The target is the Secretion system C-terminal sorting domain-containing protein from unclassified Bacteroidota.

Target sequence: MTDPCFNYTGVEENVSGTEDFSIFPNPTNGIFLIKSNNGINEIKIYNVLGEKIYKIKDCKQMKSIEINLSYYPKGVYFVKINDNNKIYTQKILIK

Starting minibinder: DEELDEELYRELKKEAKEKRKKLKKKGYDDEEIGERMKGIEDVVENNFSPSIVKRFREFIKSL

All structures and binding effects described here come from computation, not measurement.

## Trial 1: positions 7, 15 and 39

Binder Glu7 touches target Leu93 and forms a salt bridge with Lys95. Binder Glu15 meets target Val48 and Gly75 and hydrogen-bonds to the Val76 backbone, while binder Gly39 grazes target Val48 and Leu49. Do p.Glu7Pro, p.Glu15Ser and p.Gly39Ser together bring a gain of affinity?

No, they reduce predicted affinity, so the starting sequence remains the working design. No reliable pose emerges. Proline may disturb the first helix, but no single change can be blamed.

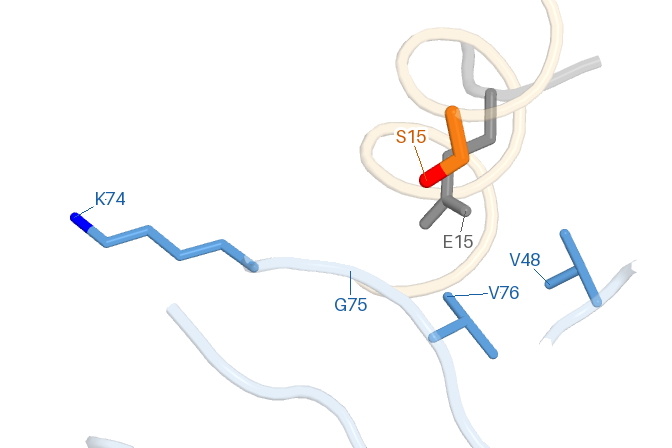
The p.Glu15Ser change, old side chain gray and new orange, with target Val48, Lys74, Gly75 and Val76 in blue. These views use one predicted model apiece and draw its polar contacts as dashes; the description keeps to bonds found in a majority of the models.

## Trial 2: position 48

Phe48, in a binder loop, rests against target Phe78 and Lys91. Would p.Phe48Met compromise the binder's hold?

Yes, the predicted hold weakens, and the binder's placement becomes uncertain. A flexible methionine probably cannot replace a flat ring against target Phe78.

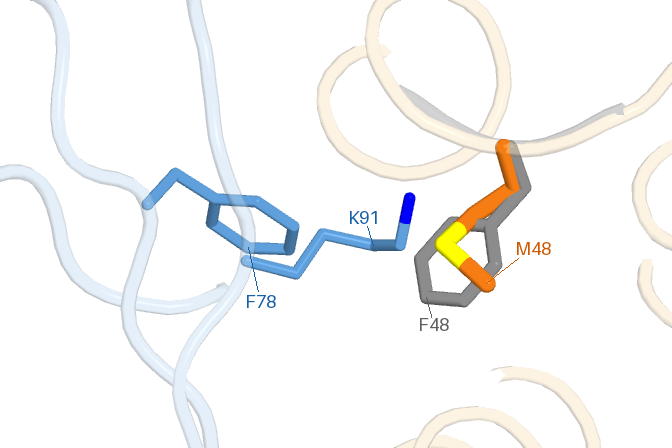
The p.Phe48Met variant laid onto the earlier pose, with target Phe78 and Lys91.

## Trial 3: position 15

Binder Glu15 touches target Val48 and Gly75 and bonds to the Val76 backbone. Does p.Glu15Gln reduce affinity?

No, computed affinity seems steady, and the working design stands. Glutamine retains only the Val48 contact, suggesting that neither the charge nor that hydrogen bond is essential.

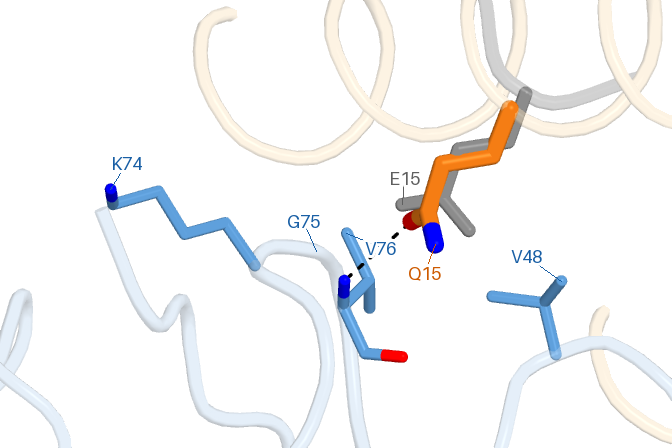
The p.Glu15Gln change beside target Val48, Lys74, Gly75 and Val76.

## Trial 4: positions 11, 39 and 43

Binder Glu11 lies against target Val76 and Leu93. On the second helix, Gly39 skims target Val48 and Leu49, and Val43 meets target Phe78. Is the combination of p.Glu11Val, p.Gly39Val and p.Val43Thr a gain for affinity?

Yes, predicted affinity improves, and all three enter the working design. Val11 adds target Gly75 to the earlier contacts, Val39 brushes target Leu49 and Gly50, and Thr43 stays against Phe78. Valine may suit the nonpolar strand surface better than glutamate, though the credit cannot be divided.

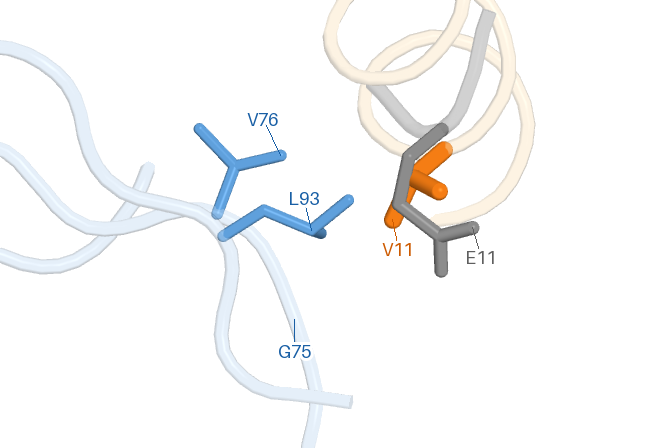
The p.Glu11Val change beside target Gly75, Val76 and Leu93.

## Trial 5: position 4

Leu4, early in the binder's first helix, now touches target Pro27. Would p.Leu4Phe compromise the hold?

Unlikely; the hold is predicted to tighten, and the change is kept. Phe4 reaches target Asn26, Pro27 and Leu93, so its broader ring probably helps by spanning loop and strand.

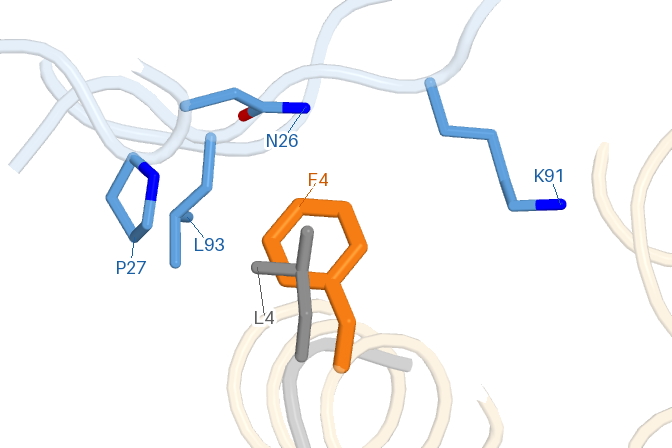
The p.Leu4Phe change among target Asn26, Pro27, Lys91 and Leu93.

## Trial 6: position 40

Ile40, on the binder's second helix, leans on target Leu49. Does p.Ile40Val reduce affinity?

Yes, modelled affinity seems to decrease, so isoleucine stays. Valine still meets Leu49, but with one carbon fewer it probably fills the space less well.

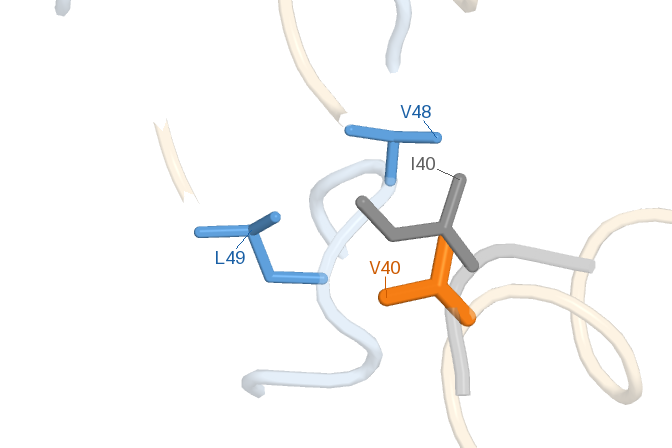
The p.Ile40Val change beside target Val48 and Leu49.

## Trial 7: position 48

The ring of binder Phe48 contacts target Phe78 and Lys91. Is p.Phe48Glu a gain-of-affinity substitution?

No, it sharply reduces predicted affinity and is dropped. Glutamate touches Phe78 and forms a salt bridge with Lys91. Elsewhere, binder Glu15 gains target Val48, but binder Leu8, Leu12 and Val39 lose target Leu93, Val76 and Leu49, respectively. A charge pair apparently cannot repay the loss of aromatic and neighboring nonpolar packing.

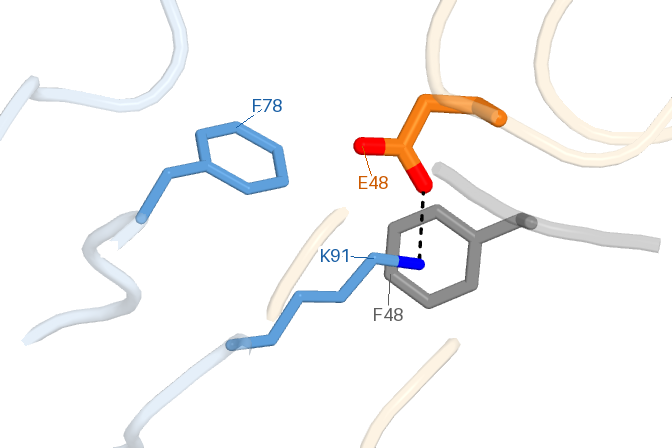
The p.Phe48Glu change beside target Phe78 and Lys91.

## Trial 8: position 4

Binder Phe4 spans target Asn26, Pro27 and Leu93. Would p.Phe4Trp compromise the hold?

Yes, a looser hold is expected, so phenylalanine remains. Tryptophan has the same partners, leaving the loss unexplained by contacts; its larger ring may fit less comfortably.

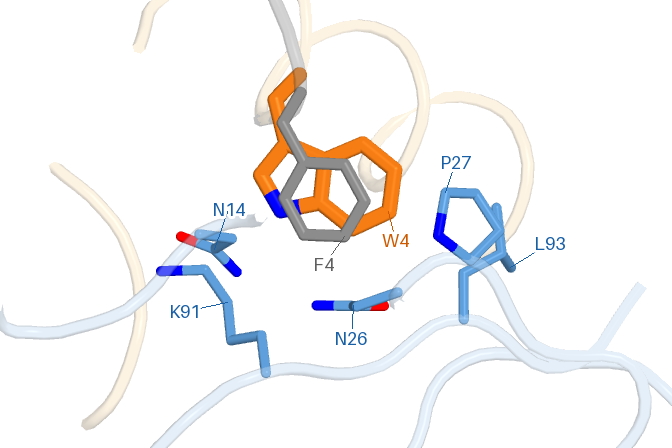
The p.Phe4Trp change with target Asn14, Asn26, Pro27, Lys91 and Leu93.

## Trial 9: positions 19, 43 and 48

Binder Lys19 grazes target Leu49. Binder Thr43 now touches target Val48 and Phe78 and hydrogen-bonds to the Val48 backbone, while binder Phe48 meets target Phe78 and Lys91. Do p.Lys19Pro, p.Thr43Ile and p.Phe48His reduce affinity?

Yes, predicted affinity seems to fall steeply, and none is kept. No dependable pose is found. A proline within a helix, a lost hydroxyl and a more polar ring could each contribute.

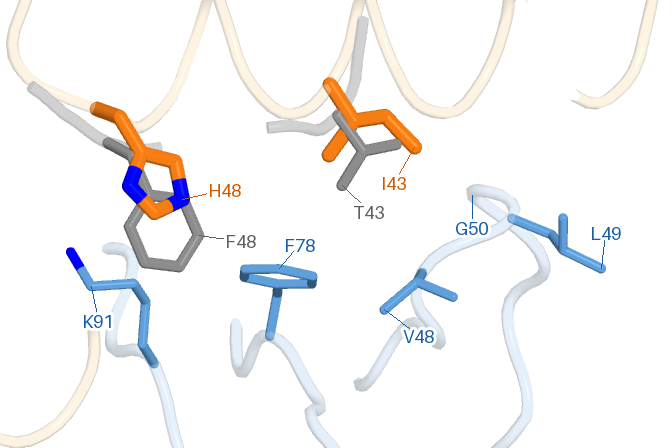
The p.Thr43Ile and p.Phe48His changes laid onto the earlier pose, with target Val48, Leu49, Gly50, Phe78 and Lys91.

## Trial 10: position 39

Binder Val39 sits against Leu49 in a target loop. Is p.Val39Met a gain-of-affinity substitution?

Yes, computed affinity improves greatly, and Met39 joins the working design. Its partner is still Leu49, so no new contact accounts for this. A long, unbranched side chain may mold around leucine better, and methionine generally favors helices more than valine does.

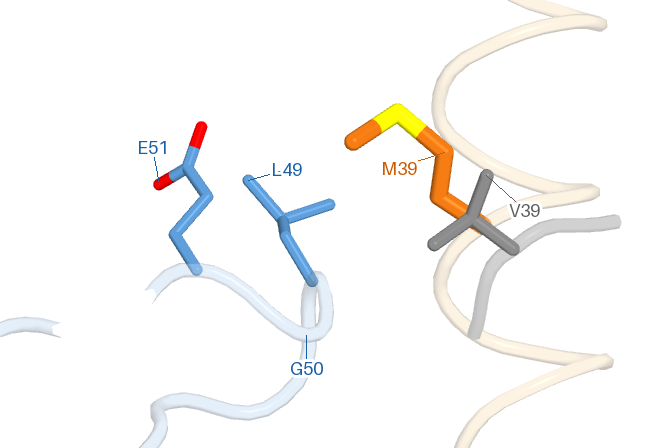
The p.Val39Met change beside target Leu49, Gly50 and Glu51.

## Trial 11: positions 15, 39 and 46

Binder Glu15 touches target Gly75 and bonds to the Val76 backbone, binder Met39 meets target Leu49, and binder Asn46 has no consistent partner. Would p.Glu15Gln, p.Met39Val and p.Asn46Glu compromise the hold?

Yes, the predicted hold is far weaker, and the set is discarded. Gln15 adds target Val48, Val39 still meets Leu49, and Glu46 finds no lasting contact. Binder Val11 gains target Gly75, while binder Ile40 loses target Val48. Given the previous trial, losing methionine is the likeliest cause, though the other changes may contribute.

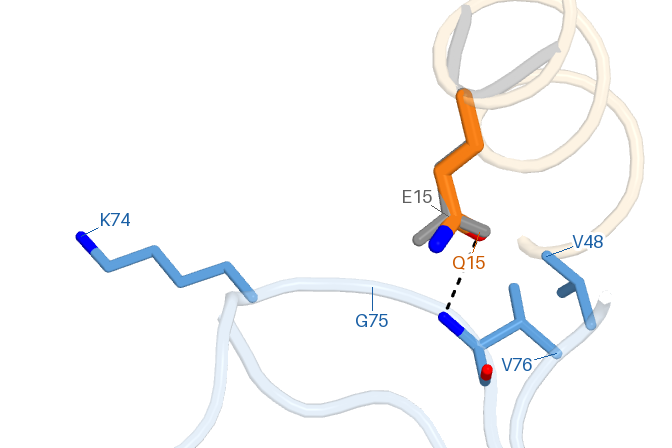
The p.Glu15Gln change with target Val48, Lys74, Gly75 and Val76.

## Trial 12: position 39

Binder Met39 rests on target Leu49. Does p.Met39Ile reduce affinity?

Yes, modelled affinity seems to decrease, so methionine stays. Isoleucine also reaches Leu49 but, like valine, branches next to the backbone. This suggests that shape matters here as well as nonpolar character.

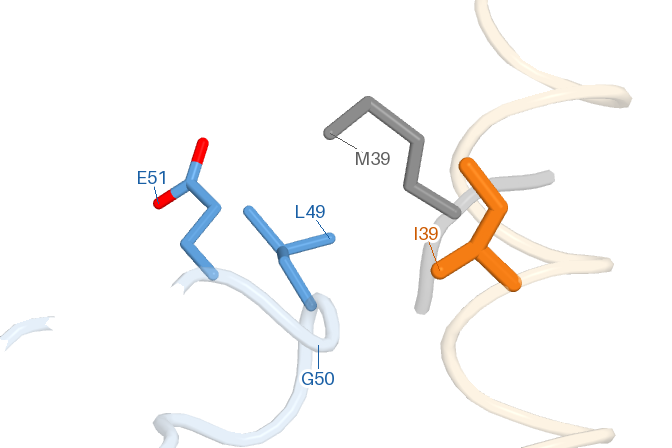
The p.Met39Ile change beside target Leu49, Gly50 and Glu51.

## Trial 13: position 19

Lys19, on the binder's first helix, only brushes target Leu49. Is p.Lys19Arg a gain-of-affinity substitution?

No, predicted affinity is essentially unchanged, and lysine is retained. Arginine settles against target Val48 and Leu49, but extra contact from this position apparently adds little.

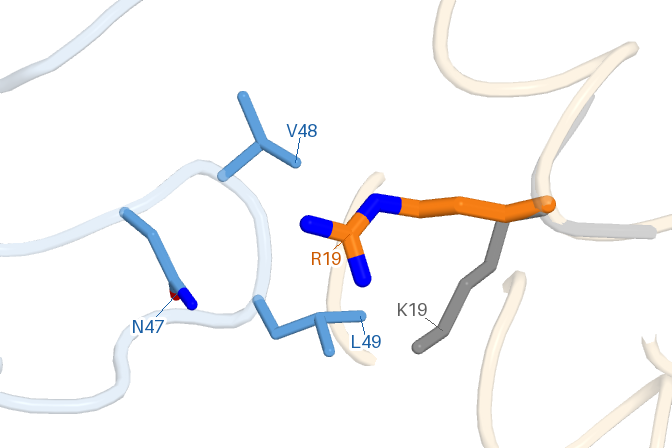
The p.Lys19Arg change near target Asn47, Val48 and Leu49.

## Trial 14: position 15

Binder Glu15 still meets target Gly75 and hydrogen-bonds to the Val76 backbone. Would p.Glu15Gln alone compromise the present working design's hold?

Unlikely; the computed hold stays about the same, and glutamate remains. Glutamine preserves both interactions, which again suggests that the charge is dispensable.

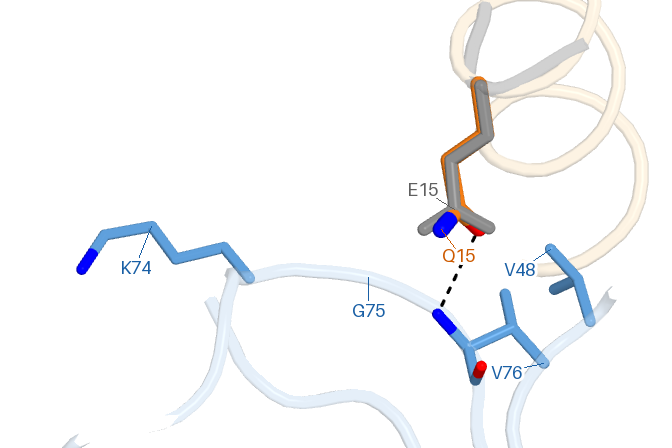
The p.Glu15Gln change near target Val48, Lys74, Gly75 and Val76.

## Trial 15: positions 5, 8 and 40

Binder Asp5 forms a salt bridge with target Lys91. Binder Leu8 nestles among target Val76, Lys91 and Leu93, and binder Ile40 touches target Val48 and Leu49. Do p.Asp5Asn, p.Leu8Asp and p.Ile40Trp reduce affinity?

Yes, predicted affinity seems to drop sharply, and all are set aside. The binder cannot be placed reliably. A lost charge pair, a buried carboxylate and crowding by tryptophan are all plausible causes.

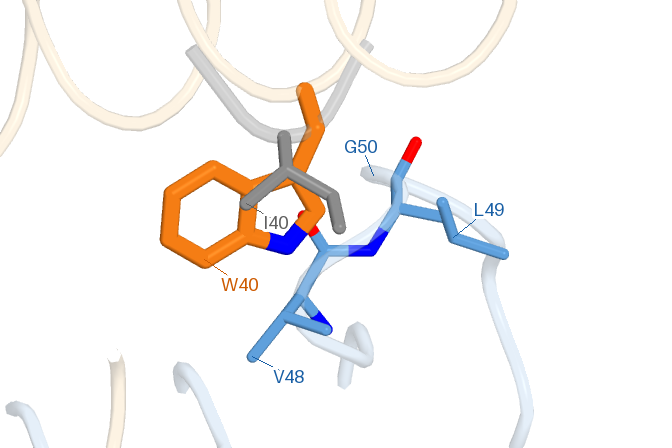
The p.Ile40Trp change laid onto the earlier pose, with target Val48, Leu49 and Gly50.

## Trial 16: positions 5, 7 and 8

Binder Asp5 and Glu7 pair with target Lys91 and Lys95, respectively, and Glu7 also touches target Leu93. Binder Leu8 contacts target Val76, Lys91 and Leu93. Do p.Asp5Tyr, p.Glu7Tyr and p.Leu8Trp bring a gain of affinity?

No, they greatly reduce predicted affinity, and the working design stands. Without a trustworthy pose, we can only infer that the rings remove both salt bridges and may crowd the target's strands.

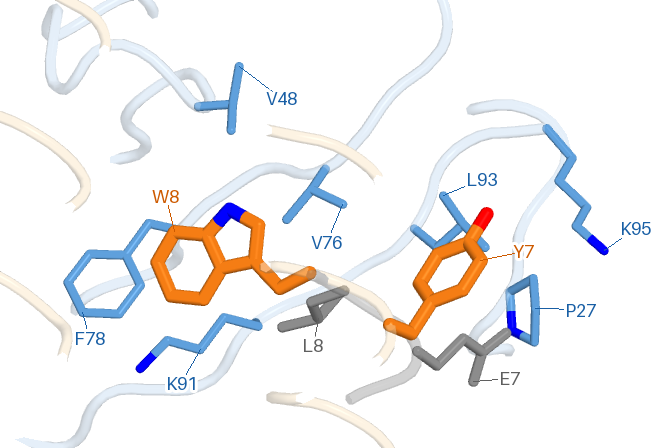
The p.Leu8Trp and p.Glu7Tyr changes with target Pro27, Val48, Val76, Phe78, Lys91, Leu93 and Lys95.

## What does this target want?

The best design carries p.Leu4Phe, p.Glu11Val, p.Gly39Met and p.Val43Thr. It is predicted to bind far better than the start, with a confidently modelled interface.

Final sequence: DEEFDEELYRVLKKEAKEKRKKLKKKGYDDEEIGERMKMIEDTVENNFSPSIVKRFREFIKSL

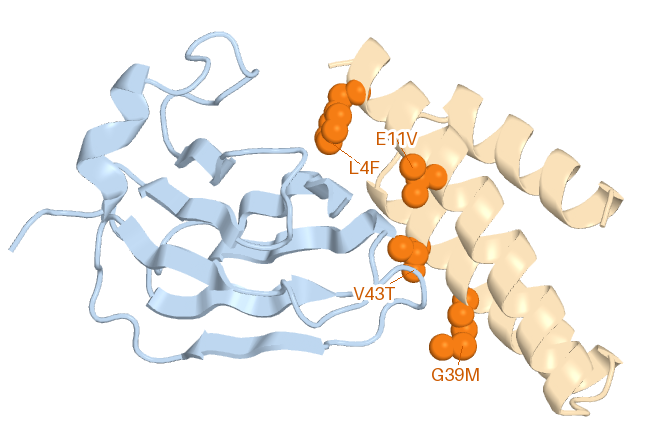
The final complex, target pale blue and binder pale orange, with side chains that differ from the start as orange spheres.

On the binder's first helix, the predictions favor phenylalanine at position 4 against target Asn26, Pro27 and Leu93. Binder Leu8, Val11 and Leu12 cover the nonpolar patch around target Val76, while binder Asp5 and Glu7 pair with target lysines, although none of these is tested alone. Position 15 accepts glutamate or glutamine, and position 19 lysine or arginine.

Further along the binder, the predictions favor flexible methionine at 39 and isoleucine at 40 against target Leu49, and phenylalanine at 48 against target Phe78 and Lys91. In the final model, binder Thr43 hydrogen-bonds to the backbone of target Val48 and Gly50, and the backbone of binder Asn47 bonds to target Lys91.

The predictions disfavor replacing the ring at binder position 48, enlarging the ring at 4, shortening 40, or branching near the backbone at 39. Helix prolines, and charge or bulk at 8, also look risky, though that evidence comes only from combined changes.